The surface this binder covers, on a PIN domain-containing protein, is made of several helices and their adjoining loops. Hydrophobic side chains lie toward its middle, with charged ones around the rim.

The target sequence is: MSGRPIIYWDSCAFLALLKGEAVHGPDAAAALRSQAGAFDRGEIVLATSTVAIGEVIAANLGDAVEEAFELMIRRRNFQPFTVTESIARDAARLRSHCYKRLKASSPGEPYLLTMPDAIHVATAMRAGADVLVTLDTDNKTVKTNRRELGMTQVSKCYPVPDLRSVRIEAPALGLPGTDLIG

We start from a 67-residue minibinder, two helices joined by a loop: ERELEREEEEVERRLRRLNRELRRILAELRRNPDGQDYLYNIFQLIYEINQLEEMLRRLRRRRRRRR

Every structure and outcome here is computed, and none has been checked by experiment. Each round is built on, and compared with, the best design so far. Substitutions are always in the binder, and the residues they touch belong to the target.

We begin with L22T, L26F and Q44E. L22 grazes the target's A64, L26 rests against A64 and E67, and Q44 hydrogen-bonds to R33. Together, these substitutions worsen predicted binding. F26 adds A68 and E44 forms a salt bridge with R33, but the binder's F43 loses both those partners, which may offset the gains.

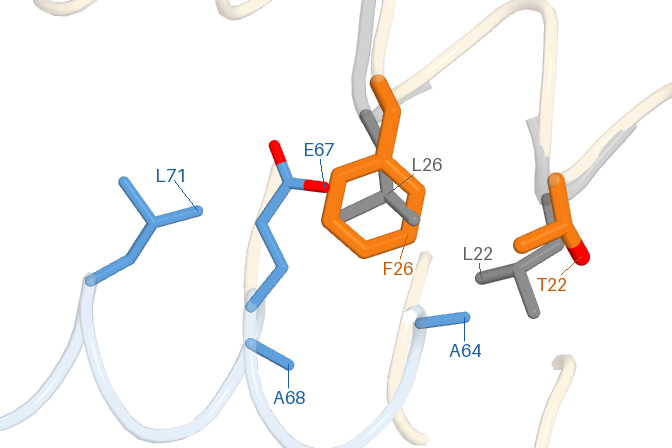
L26F and L22T beside the target's A64, E67, A68 and L71, with old side chains gray, new ones orange and target residues blue. Here and below, any dashes link polar atoms that lie close in one sampled model; a bond that most other predictions lack is treated as absent in the text.

Next come R30E, Q36H and I42A. R30 forms a salt bridge with the target's E67, Q36 brushes D40 and R41, and I42 brushes A68. Predicted engagement stays about the same, and we keep the starting design. H36 and A42 make no lasting contact, and E30 puts like charges together, so the salt bridge seems dispensable here.

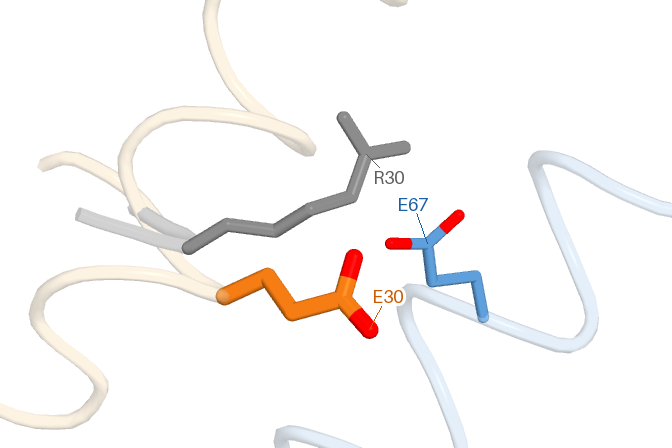
R30E beside the target's E67.

Now take I25V, D34E and Q36T. Of the old residues, only Q36 reaches the target, lightly, at D40 and R41. The modelled complex is likely tighter, and this becomes the best design so far. The new side chains hardly touch anything, but the binder's P33 gains a backbone hydrogen bond to R75, L39 reaches R75, and L26 reaches A68. Perhaps the loop settles differently, though no single substitution can take the credit.

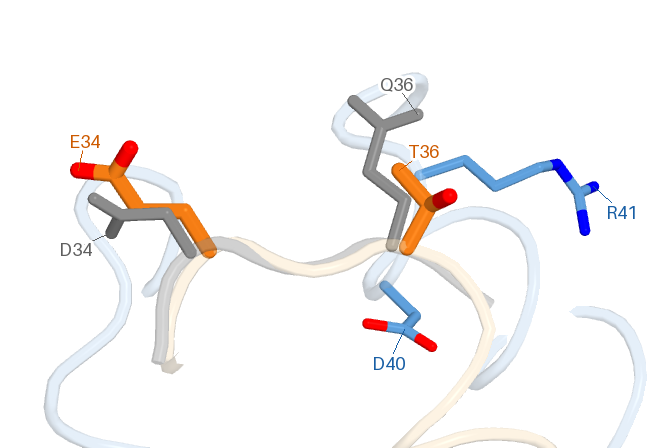
Q36T and D34E with the target's D40 and R41.

Here we examine L29I, R30E and P33I. L29 lies against the target's L71, R30 pairs with E67, and P33 has that bond to R75. Predicted binding is greatly diminished. I29 still meets L71, but E30 faces a like charge and I33 loses hold. Since R30E was tolerated earlier, the other substitutions, or the combination, are likelier causes.

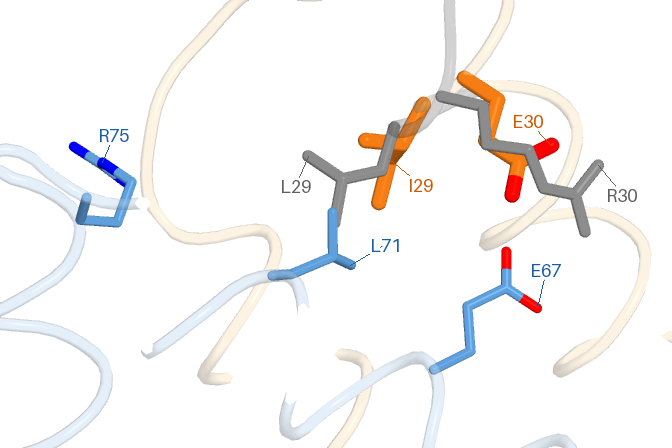
R30E and L29I with the target's E67, L71 and R75.

Then we have L26M, Y40W and Y47F. L26 covers the target's A64, E67 and A68. Y40 lies on R33 and G37, with a backbone bond to D40, and Y47 spans G20, A22 and R33. The computed effect is a reduction in binding. M26 gives up A64 while both new rings keep their partners, so the contacts explain little.

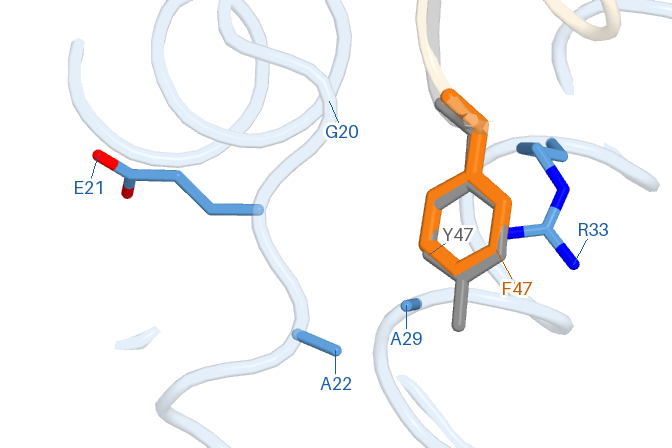
Y47F with the target's G20, E21, A22, A29 and R33.

With P33Y, L39Y and F43V we reach the center. P33 bonds to the target's R75. L39 sits against D40, M72 and R75, its backbone bonded to D40, and F43 nestles among L17, L18, A36 and M72. The predicted association is far weaker, and the binder cannot be placed reliably. Tyrosine may crowd the space at 39, while valine probably underfills the hydrophobic patch at 43.

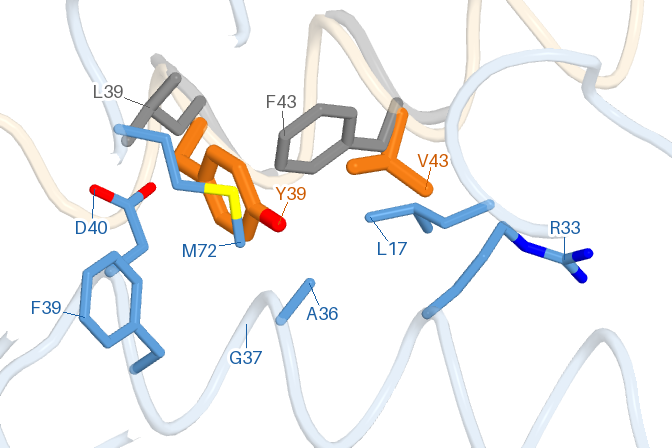
L39Y and F43V, laid onto the earlier design's pose, with the target's L17, A36, D40 and M72.

Consider L39V, I42L and I46E, which change that central leucine, a light contact with the target's A68, and an isoleucine lying on V65. They sharply worsen predicted binding, leaving the binder's position uncertain. Valine has less reach than leucine, and a glutamate against V65 would probably be costly to shield from water.

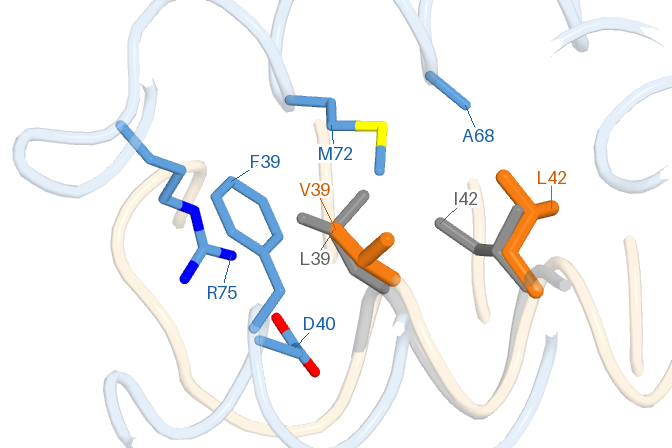
L39V and I42L with the target's F39, D40, A68, M72 and R75.

We turn to L26K, Y38A and Q51N. L26 covers the target's A64, E67 and A68, Y38 bonds to D40 through its backbone, and Q51 skims G20 and A22. Modelled engagement falls steeply. A38 keeps its bond, N51 loses contact, and K26 retains only A64, with no salt bridge to E67. A charged side chain may suit this alanine-lined spot poorly.

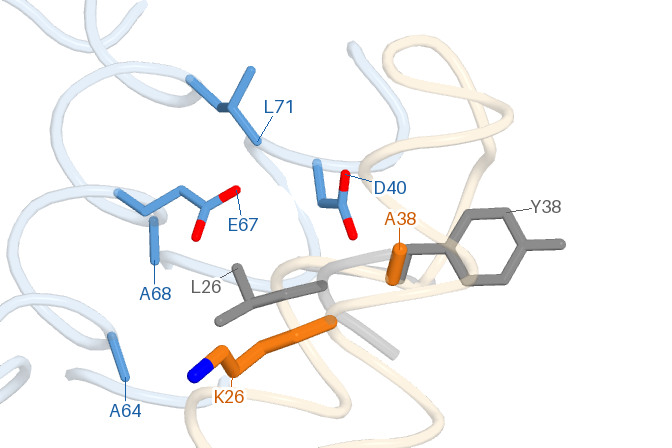
L26K and Y38A with the target's D40, A64, E67, A68 and L71.

L29F, Y40R and Y47N replace a leucine on the target's L71 and both tyrosines flanking R33. The predicted complex is far looser, with no dependable arrangement to inspect. Plausibly, arginine is repelled by R33, asparagine covers too little surface, or phenylalanine is too bulky beside L71.

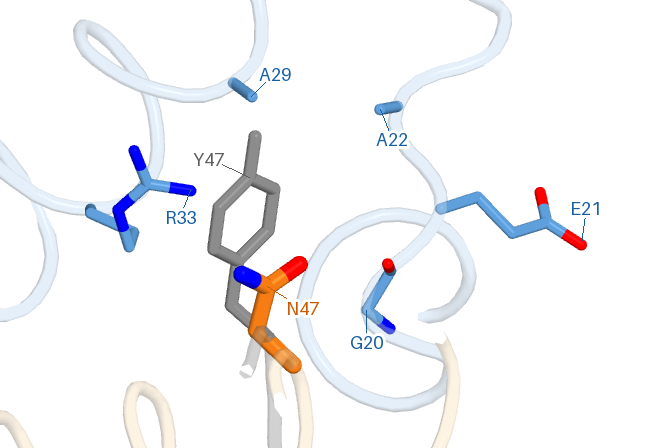
Y47N with the target's G20, E21, A22, A29 and R33.

Let us look at R30Y, Y47I and N50K. R30 pairs with the target's E67, Y47 lies across G20, A22 and R33, and N50 hydrogen-bonds to the backbone of G20. Computed binding is greatly diminished, and the docking becomes unclear. Glycine leaves the target's backbone exposed, which probably suits a flat ring and a short amide better than isoleucine and lysine.

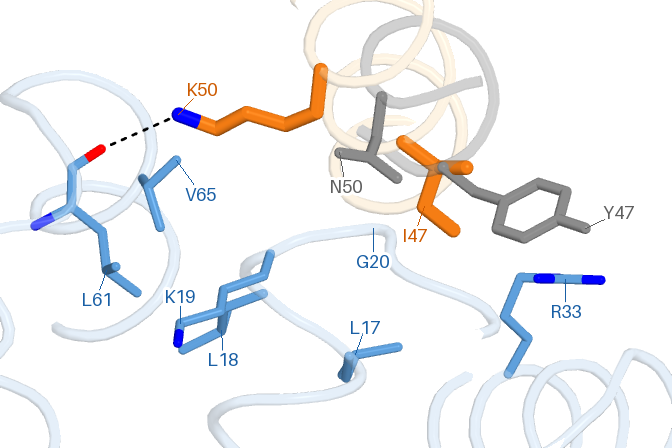
Y47I and N50K near the target's L18, K19, G20 and R33.

The next round combines L26M, Y38L and Q44E, at the contacts with the target's A64, E67 and A68, the backbone bond to D40, and the hydrogen bond to R33. The predicted effect is roughly neutral, so nothing is carried forward. M26 keeps the leucine's partners, L38 keeps the backbone bond, and E44 forms a salt bridge without evident benefit. The ring at 38 appears expendable.

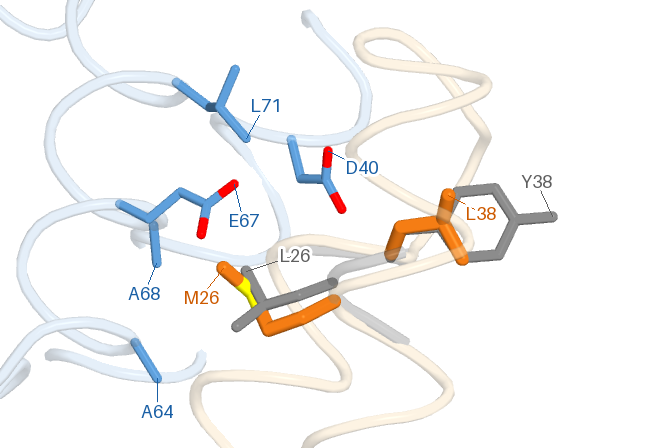
L26M and Y38L with the target's D40, A64, E67, A68 and L71.

Y47F, N50L and Q51M all fall where the binder meets the target's loop at G20, with Y47 lying across it, N50 bonding to it and Q51 skimming it. The modelled association is much weaker, and no placement is trustworthy. F47 kept its contacts earlier, so suspicion falls partly on L50, whose side chain cannot hydrogen-bond.

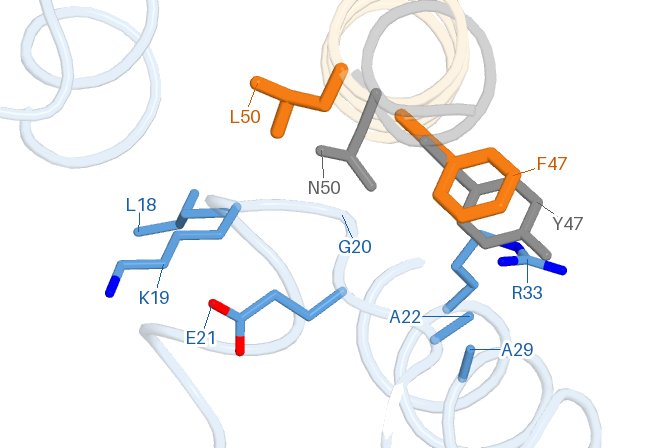
Y47F and N50L near the target's K19, G20, A22 and R33.

Now consider L26Q, Q44E and R67Q. L26 covers the target's A64, E67 and A68, Q44 bonds to R33, and the binder's R67 has no lasting partner. This set worsens predicted binding. E44 again forms its salt bridge, and Q26 hydrogen-bonds to the backbone of A64 but abandons E67 and A68. A polar bond seems a poor trade for that coverage.

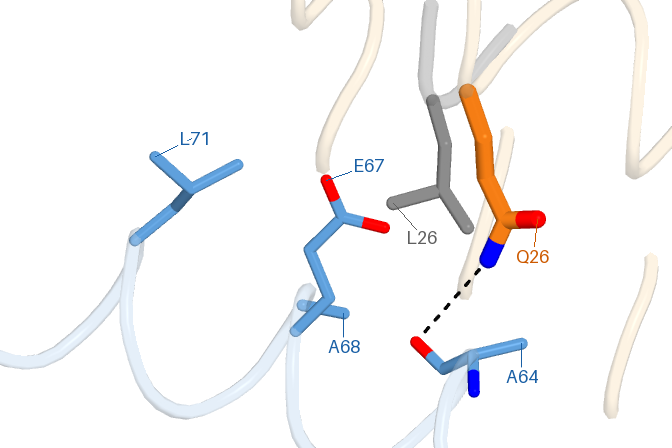
L26Q with the target's A64, E67, A68 and L71.

Next are L29A, I42M and Y47H. L29 rests on the target's L71, I42 grazes A68, and Y47 spans G20, A22 and R33. Predicted engagement drops sharply. M42 reaches A68 and L71, and H47 hydrogen-bonds to G20 and R33. However, A29 scarcely reaches L71, H47 loses A22, and P33 lets go of R75. The new contacts apparently cannot replace the old fit.

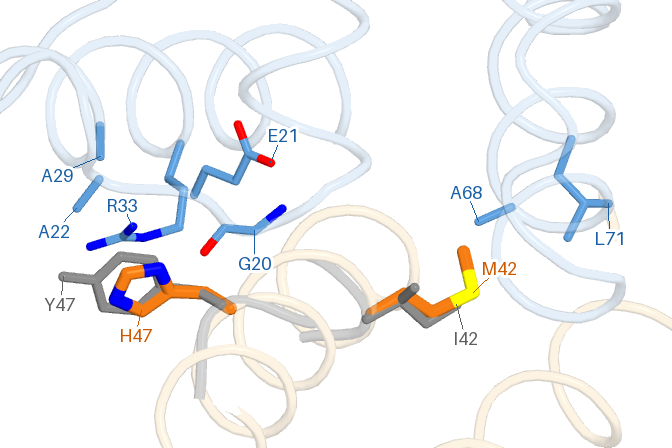
Y47H and I42M near the target's G20, A22, R33, A68 and L71.

Take P33I, Q44E and Q51N, where the old residues bond to the target's R75, bond to R33, and skim G20 and A22. The computed complex is likely much looser. I33 loses contact, E44 only grazes R33, and N51 only grazes A22. The binder's D37 trades its backbone bond to D40 for a salt bridge with R41, suggesting that the loop has shifted unfavorably.

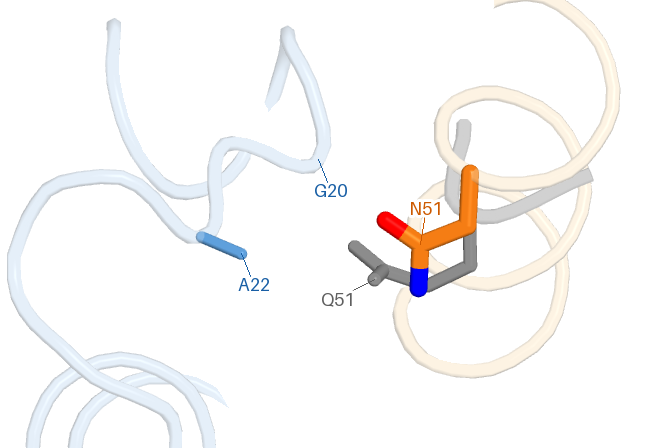
Q51N with the target's G20 and A22.

Here we try D37Y, L39N and Y47W. D37 bonds through its backbone to the target's D40, despite their like charges. L39 sits against D40, M72 and R75, and Y47 covers G20, A22 and R33. Predicted binding is greatly diminished, and the model cannot settle on a placement. Asparagine probably suits M72 poorly, and the larger rings may not fit.

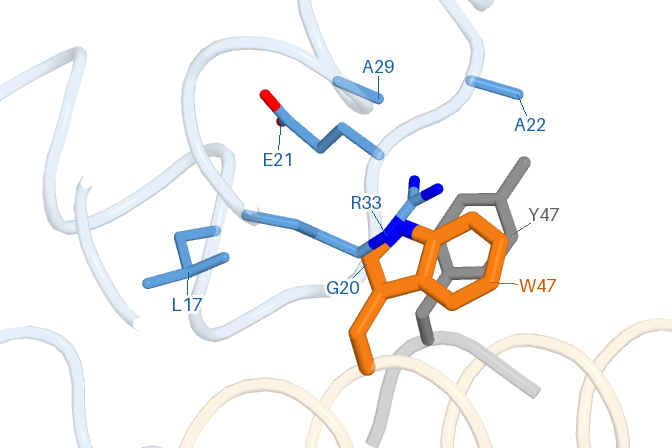
Y47W near the target's G20, E21, A22 and R33.

We come to P33I, D37G and Y40G. P33 bonds to the target's R75. D37 and Y40 both bond to D40 through their backbones, and Y40 also lies on the target's R33 and G37. The predicted effect is an improvement, and we carry these forward. Both glycines keep the backbone bonds, and the like-charge pairing with D40 is gone. I33 now holds R75 and touches R74, while the binder's E34 gains a salt bridge with R75 and a hydrogen bond to the backbone of R76. P33I featured in two much poorer variants, so the glycines may give the loop the freedom to accommodate it.

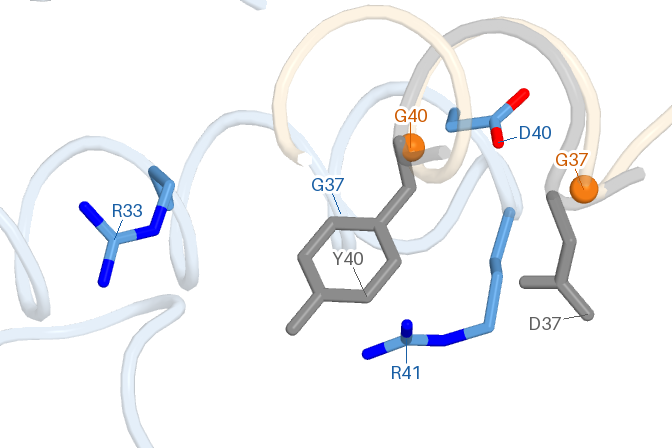
Y40G and D37G with the target's R33, G37, D40 and R41.

That is the best design overall. It carries I25V, P33I, D34E, Q36T, D37G and Y40G, has a confidently modelled interface, and is predicted to bind far better than the start.

Its sequence is: ERELEREEEEVERRLRRLNRELRRVLAELRRNIEGTGYLGNIFQLIYEINQLEEMLRRLRRRRRRRR

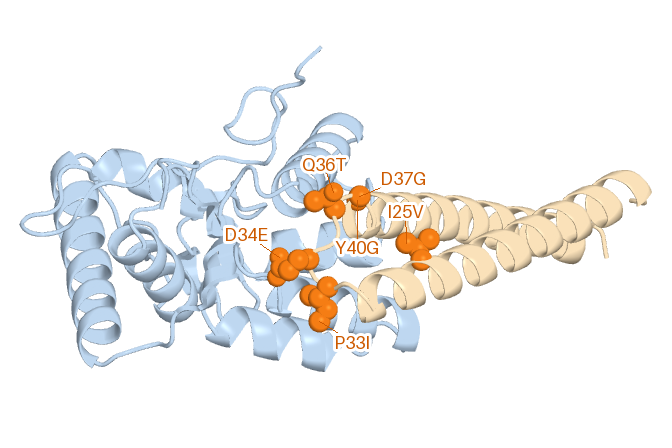
The whole final complex, target pale blue and binder pale orange, with side chains that differ from the start as orange spheres.

So what does this target want? Because substitutions came in groups, each preference is an inference. The predictions favor a hydrophobic center, with the binder's L39 against the target's M72, F43 among L17, L18 and A36, and I46 on V65. On the first helix, they favor leucine at 26 over A64 and A68, with methionine sometimes tolerated, and leucine at 29 against L71. Beside the target's G20, they favor tyrosine at 47 and a hydrogen-bonding asparagine at 50.

Around the binder's loop, they favor backbone bonds to the target's D40, glycines at 37 and 40 together with isoleucine at 33, and a glutamate at 34 that can reach R75. They argue against polar or charged residues at the hydrophobic contacts, against resizing 29, 39, 43 or 47, and against counting on a new salt bridge, such as one from 44 to the target's R33, to make up for a poorer fit.